Let's begin with a tyrosine. It sat on a strand of our target, the chaperone NapD from Burkholderiales, and both helices of a 64-residue minibinder reached toward it. Keep in mind that every structure and outcome here was a model prediction, and experiments might show something different.

Here is the target, possibly just one domain of the protein: MGLRRLDLSADHRGLARMTRKTQAVDEIHIAGVIVHTRQPHTVAACSAMDALEGMDVAQFSPEGRVVAVVEAPSAGAVMDLLDQVRGIEGVLNVALVYQHAEPADAMNEEMGP

And here is the starting binder: PSEKEEEKLRIGLFLKLLKIYKRRLKKGAKRKEIKKRMKEAYKVILDKEMSDEEAEKLIEELEQ

In silico complex, binder last:
Amino acid sequence: MGLRRLDLSADHRGLARMTRKTQAVDEIHIAGVIVHTRQPHTVAACSAMDALEGMDVAQFSPEGRVVAVVEAPSAGAVMDLLDQVRGIEGVLNVALVYQHAEPADAMNEEMGP
Amino acid sequence: PSEKEEEKLRIGLFLKLLKIYKRRLKKGAKRKEIKKRMKEAYKVILDKEMSDEEAEKLIEELEQ
């Protein structure tokens, strides 16, 4: 019964368990952003930003500026996150001030350039 | 916005980025590459050059 969730597990399809795609995607895009918010919304916007996967708010100012770092698997994923931030209530502007891509080499250490 | 507040924000951003670099070092990222990235990020974010001596001290702190 629950057996077939075994589908499942370790089993018959074991050879396919090597999900090449999980290991083939191996860039990490790291970005720094400055976000301008309407002052009444700054704290809520920070909370919404922190809830986005790959985004981590660093600090905000009394004037409503927020700085955050982004980690994402592609430049497109970074831009998608910034678009989501632009949709948060009170966000007036999102500026990308730093970006870098590097091999995601936790498992490929020796392969690094 | 005051010059002091802008600088505080950018320092905060750089410090948060350092946490990412620390994590990458613990996962085996090449020390030399991380040091290079750190110097570049400092220049871009704070518009200041980090000397090799400053970078070396900082990366040693990250490795603690």
């Amino acid at each position: 019964m629950g057996l077939r969730r075994l589908d499942l597990s370790a089993d018959h399809r074991g050879l396919a368990r090597m999900t090449r795609k999980t290991q083939a995607v191996d860039e990490i895009h790291i970005a720094g952003v400055i976000v301008h918010t309407r002052q009444p919304h700054t704290v809520a916007a920070c909370s919404a930003m922190d809830a986005l996967e790959g985004m981590d708010v660093a600090q905000f100012s009394p004037e409503g500026r927020v700085v955050a770092v982004v980690e994402a698997p592609s430049a497109g994923a970074v831009m998608d996150l910034l678009d989501q931030v632009r949709g948060i209530e009170g966000v007036l502007n999102v500026a990308l001030v730093y970006q870098h891509a590097e091999p995601a080499d936790a498992m490929n250490e020796e392969m690094g350039p | 916005p005051s010059e002091k507040e802008e600088e505080k924000l950018r320092i905060g951003l750089f410090l948060k980025l350092l946490k990412i670099y620390k994590r990458r070092l613990k996962k085996g990222a090449k020390r030399k590459e991380i040091k290079k990235r750190m110097k570049e990020a400092y220049k871009v974010i704070l518009d200041k050059e980090m000397s090799d001596e400053e970078a070396e001290k900082l990366i040693e702190e990250l490795e603690q």

That tyrosine was the target's Y98, surrounded by the binder's L17, Y21, A41, V44 and I45. The binder's first helix lay across the target's strands, setting L9, L13 and I20 against nonpolar residues such as V67, V69 and I30. Its E6, K16, R23 and R24 formed salt bridges with the target's R65, D56, E71 and E102, respectively. A script chose each substitution, and each mutant was compared with the working design, meaning the best one up to that point.

## Arginine 23 to tyrosine

The predicted binding call for R23→Y was a loss. In the binder's first helix, R23 had paired with the target's E71, whereas the tyrosine found no lasting partner. An uncharged ring cannot replace a salt bridge, which probably explained the drop.

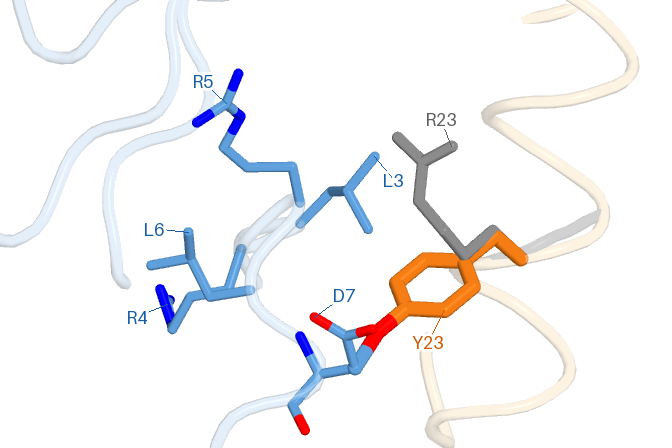
R23→Y with the old binder laid onto the new pose, showing the old side chain in gray, the new one in orange and target residues L3 through D7 in blue. These views use one predicted model apiece and draw its polar contacts as dashes; the text follows the consensus of the predictions, so the two can differ.

## Lysine 8 to histidine

With K8→H, the binder was predicted to bind about as strongly as the working design. Lysine and histidine alike only grazed the target's Q59 from the first helix, so there was apparently little to lose. We kept the lysine.

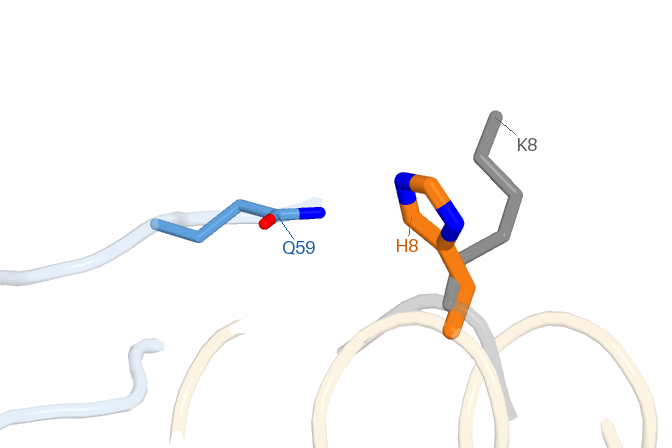
K8→H beside the target's Q59.

## Isoleucine 20 to alanine

In mutant I20→A, modelled binding was preserved. The isoleucine had rested against the target's I30 and V69, and the alanine reached only I30. The binder's R24, a turn along the same helix, also settled against I30 and may have made up for the missing bulk. The working design stayed as it was.

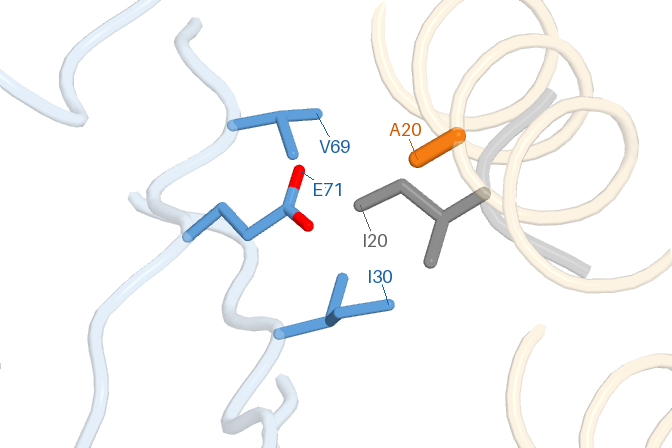
I20→A with the target's I30, V69 and E71.

## Alanine 41 to lysine

Honestly, the A41→K mutant looked like a big step backward in the predictions. The alanine, in the second helix, had sat against the target's Y98, and with lysine no reliable bound arrangement emerged. My inference is that a charge was hard to accommodate in this nonpolar cluster.

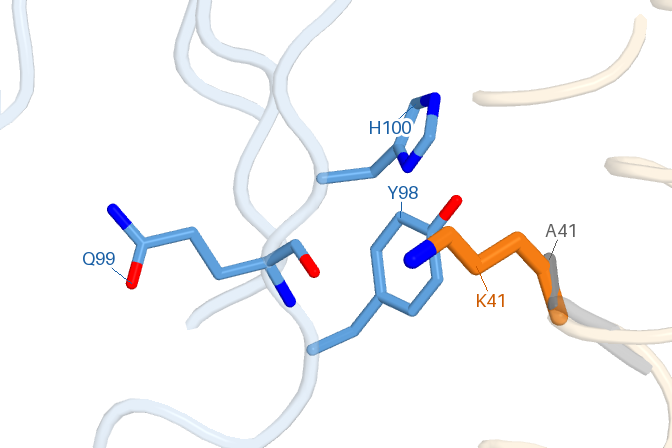
A41→K laid onto the earlier design's pose, near the target's Y98, Q99 and H100.

## Alanine 29 to tyrosine

For A29→Y, the computed call was essentially no change. This alanine, in the binder's loop, had no regular partner. The tyrosine leaned on the target's E102 and hydrogen-bonded to the backbone of P103 and A104. Those new contacts brought no evident benefit, and the substitution was left behind.

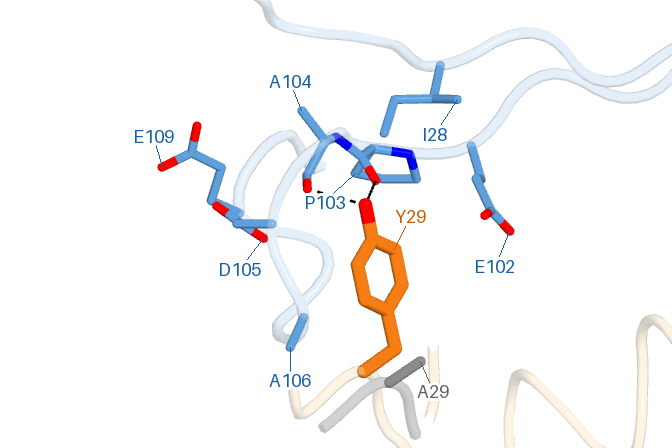
A29→Y near the target's I28, E102, P103 and A104.

## Arginine 37 to isoleucine

When R37→I was evaluated, the binder was predicted to bind more strongly than the working design. From the second helix, the arginine had both lain against the target's H100 and hydrogen-bonded to it. Isoleucine kept only the packing. Elsewhere, the binder's L17 gained the target's V69, while its Y21 lost the hydrogen bond to Y98.

So we gave up hydrogen bonds and came out ahead. A compact nonpolar side chain may have suited the histidine ring better than a flexible, charged one that is costly to pull out of water. R37→I joined the working design.

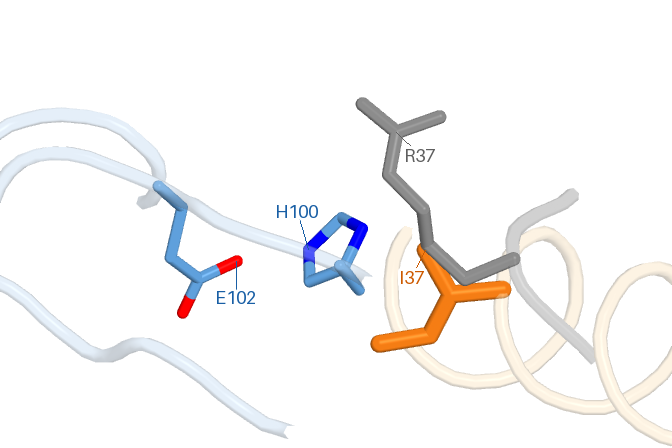
R37→I with the target's H100 and E102.

## Leucine 13 to phenylalanine

Mutant L13→F had sharply diminished predicted binding. In the middle of the first helix, the leucine had fitted against the target's G32, V67 and A68. Phenylalanine kept G32 and V67, lost A68, and reached V69 and Y98. Meanwhile the binder's L17 and I45 both lost Y98, so the larger ring seems to have crowded its own neighbors off the tyrosine.

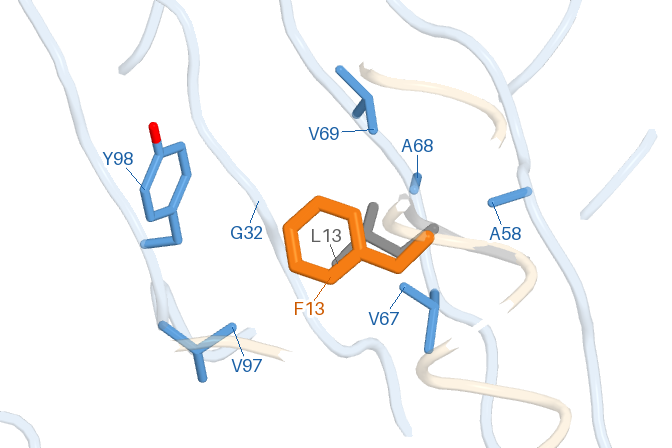
L13→F among the target's G32, V67, A68, V69 and Y98.

## Glutamate 5 to serine

As predicted, the E5→S mutant looked like a wash. Near the start of the first helix, the glutamate had only brushed the target's P62, and the serine made a hydrogen bond to E63. At this edge, water probably competed well for such a bond. The glutamate stayed.

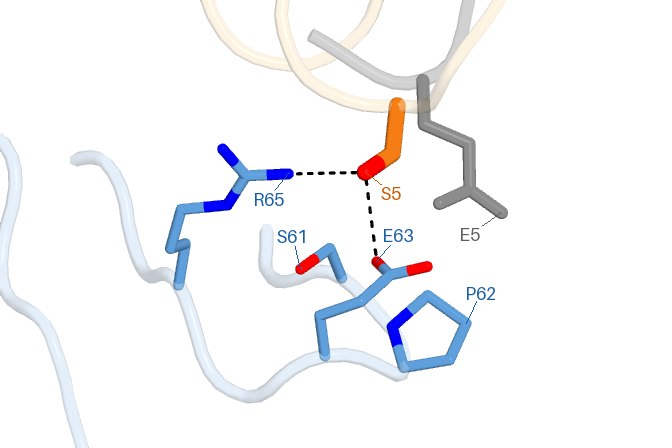
E5→S near the target's S61, P62, E63 and R65.

## Leucine 13 to glutamine

The modelled binding call for L13→Q was a heavy loss. Where leucine had covered the target's G32, V67 and A68, glutamine left us without a trustworthy complex. An amide needs hydrogen-bonding partners, and that patch likely offered few. Taken with phenylalanine, this suggested that the position was selective about both shape and polarity.

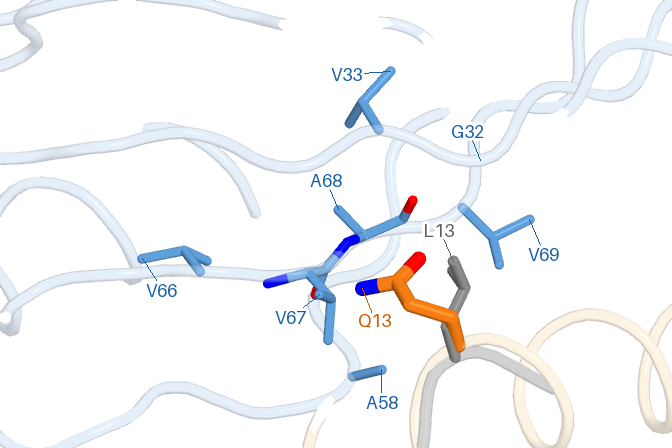
L13→Q laid onto the earlier design's pose, near the target's G32, V67, A68 and V69.

## Glycine 28 to isoleucine

With G28→I, the binder was expected to bind far more weakly than the working design. The loop glycine had just skimmed the target's M107, and isoleucine held no consistent contact. The binder's Y21 even gained the target's I30 and recovered its hydrogen bond to Y98, so the contacts did not explain the loss. Perhaps the loop needed a backbone conformation that glycine adopts easily and a branched residue resists.

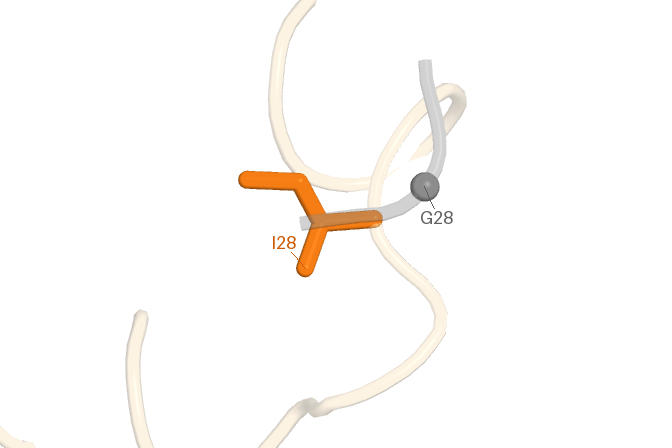
G28→I, with no target residue close enough to be drawn.

## Arginine 24 to alanine

In mutant R24→A, computed binding was greatly diminished. Late in the first helix, the arginine had formed a salt bridge with the target's E102, and with alanine the binder could not be placed with any certainty. That long, positive side chain plausibly anchored this end of the helix.

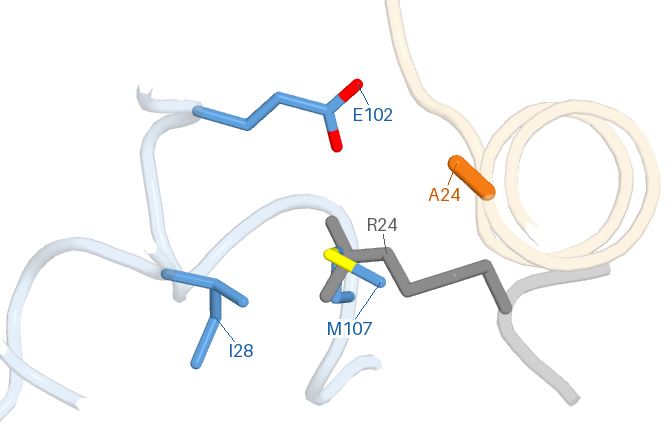
R24→A with the target's I28, E102 and M107.

## Alanine 41 to methionine

Honestly, A41→M looked like a draw in predicted binding. Methionine lay against the target's Y98, as alanine had. The binder shifted, though, and its Y21 picked up the target's I30 and a hydrogen bond to Y98. Since a long nonpolar chain was tolerated, lysine's earlier trouble was more likely charge than length. We stayed with alanine.

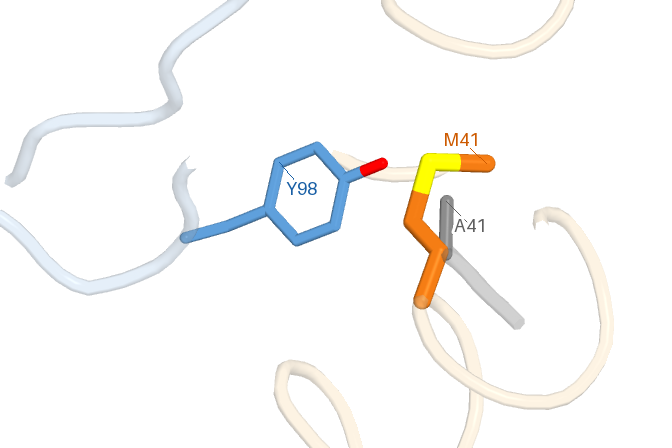
A41→M beside the target's Y98.

## Lysine 30 to tyrosine

The call for K30→Y was a predicted loss. From the binder's loop, the lysine had rested against the target's E109. The tyrosine made only glancing contact with A106, N108, E110 and M111, although the binder's Y21 regained its bond to Y98. A flexible, positive side chain probably suited this acidic stretch better than a ring did.

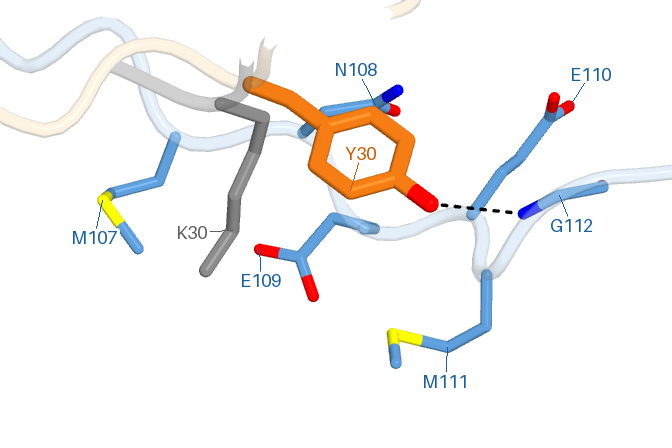
K30→Y beside target residues M107 through G112.

## Leucine 17 to arginine

Evaluating L17→R gave a binder predicted to bind much more weakly than the working design. This first-helix leucine had spanned the target's V69 and Y98, and arginine yielded no credible binding arrangement. The likely reason was that a bulky charge had replaced a greasy side chain in the heart of the interface.

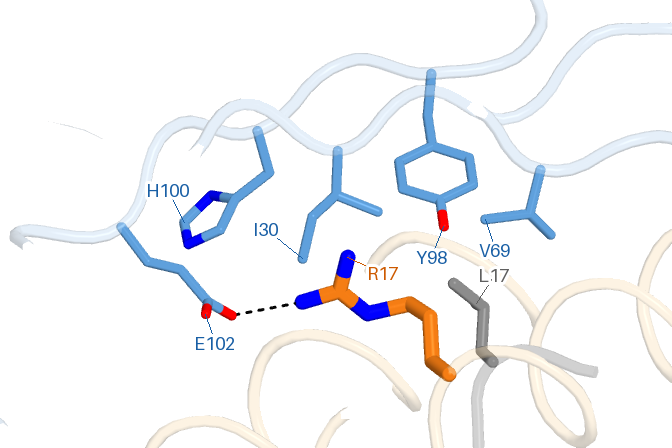
L17→R with the target's I30, V69, Y98, H100 and E102.

## Lysine 16 to asparagine

Mutant K16→N roughly preserved the modelled binding. The lysine had lain along the target's D56, A58 and V69 and formed a salt bridge with D56. Asparagine kept A58 and V69 but let go of D56, and the binder moved on the target. That salt bridge therefore appeared dispensable, at least with this shift, though the working design kept its lysine.

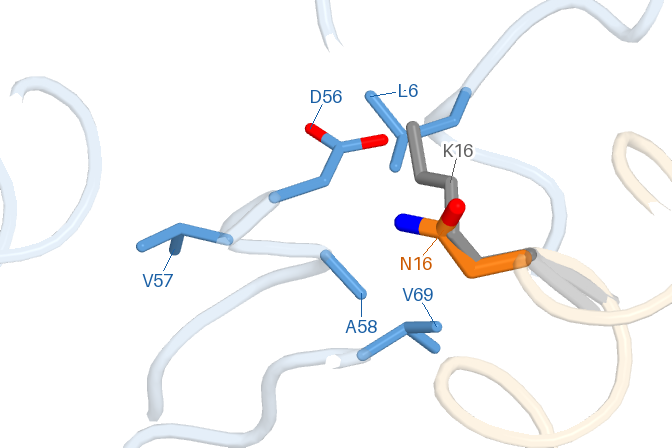
K16→N with the old binder laid onto the new pose, near the target's D56, A58 and V69.

## Glycine 12 to alanine

The G12→A mutant looked like an improvement in predicted binding. Glycine had made only faint contact with the target's A58 and Q59, while alanine's methyl group sat against Q59. It may have filled a small gap, and because alanine favors a helix more than glycine does, it may also have steadied the first helix. The working design now carried G12→A + R37→I.

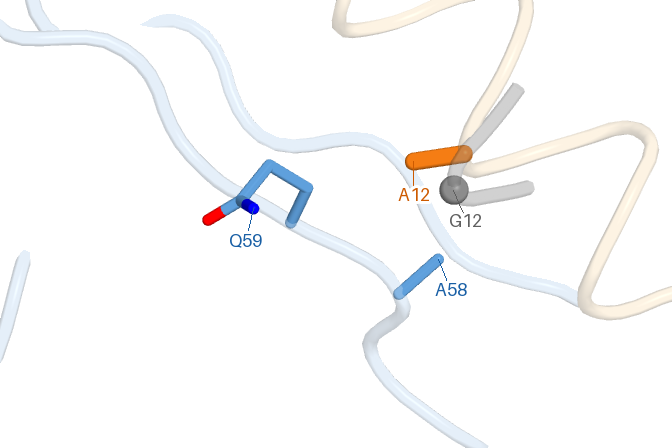
G12→A with the target's A58 and Q59.

## Tyrosine 21 to glutamine

For Y21→Q, the computed binding call was a loss. By now this first-helix tyrosine was only lightly touching the target's Y98. Glutamine hydrogen-bonded to the target's E102 instead, the binder's K27 gained A106, and its L13 lost A68. The ring may have supported the nonpolar core in a way that a new polar contact could not repay.

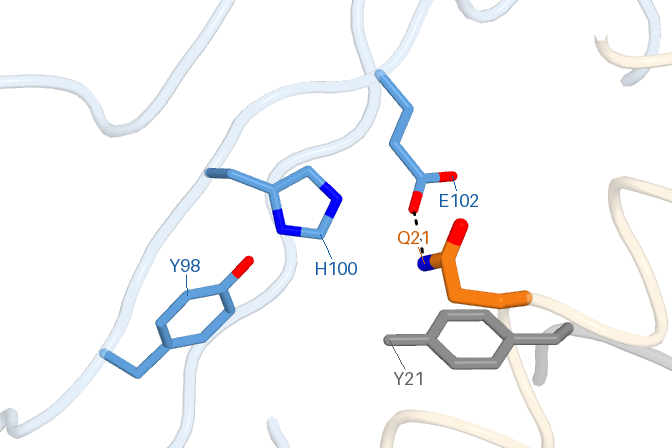
Y21→Q with the target's Y98, H100 and E102.

## Isoleucine 45 to valine

With I45→V, the binder was predicted to bind more weakly than the working design. Both side chains met the target's Y98 from the second helix. The binder's Y21 regained its bond to Y98, its R24 and A29 picked up the target's M107, and its L13 lost A68. The contacts gave no clear explanation, though being one carbon shorter may have loosened the core.

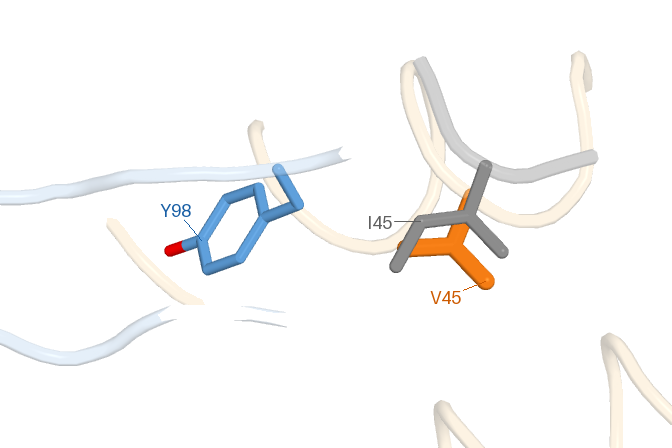
I45→V beside the target's Y98.

## Lysine 16 to isoleucine

In mutant K16→I, predicted binding was diminished. Isoleucine still touched the target's D56, A58 and V69 and added V57, but the salt bridge to D56 was gone. Asparagine had lost that bridge without penalty, so we should look further afield. The binder's L9 lost the target's Q59, its L13 lost A68, and its R24 traded the E102 bridge for one with E71 while touching I28 and M107. The branched side chain may have nudged the whole helix into a poorer fit.

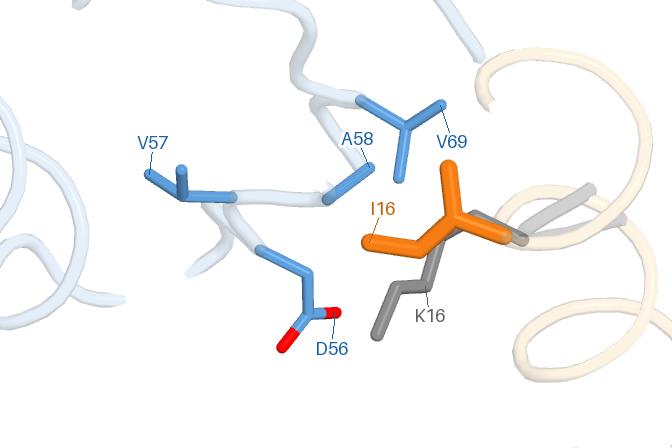
K16→I with the target's D56, V57, A58 and V69.

## The design and the site

The best design overall was G12→A + R37→I, with a confidently modelled interface and better predicted binding than the start.

Its sequence was: PSEKEEEKLRIALFLKLLKIYKRRLKKGAKRKEIKKIMKEAYKVILDKEMSDEEAEKLIEELEQ

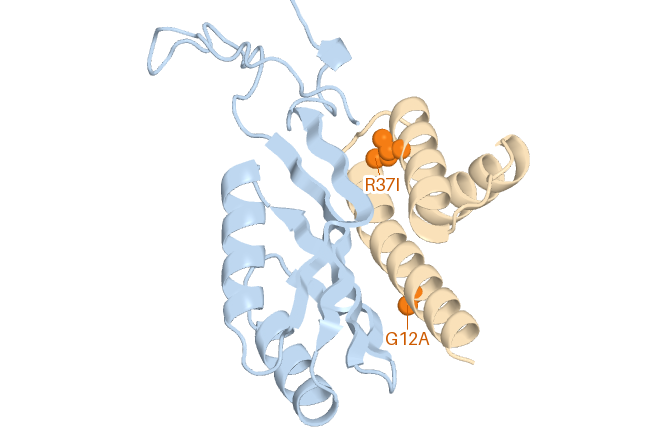
The whole final complex, with the target in pale blue, the binder in pale orange and the side chains that differ from the start as orange spheres.

So what did this target want? The predictions favored a closely fitted nonpolar core, with the binder's L13 over the target's G32, V67 and A68, its L17 between V69 and Y98, and its I45 against Y98. Binder position 41 accepted alanine or methionine, and tyrosine did better than glutamine at 21. The binder's L9 and V44 also lined this surface, but were never varied. The gains came from modest nonpolar side chains, alanine at 12 against the target's Q59 and isoleucine at 37 against its H100.

Around that core, the predictions favored positive side chains facing the target's glutamates: R24 for E102 above all, then R23 for E71 and K30 near E109, with glycine kept at 28 in the binder's loop. Binder positions 5, 8, 20 and 29 tolerated the substitutions tried, and 16 accepted asparagine but fared worse with isoleucine. They argued against positive charge at 17 or 41, an aromatic ring or an amide at 13, and trimming 45. They also gave no reason to chase extra hydrogen bonds at the rim, and favored protecting the nonpolar fit across the target's strands and around Y98.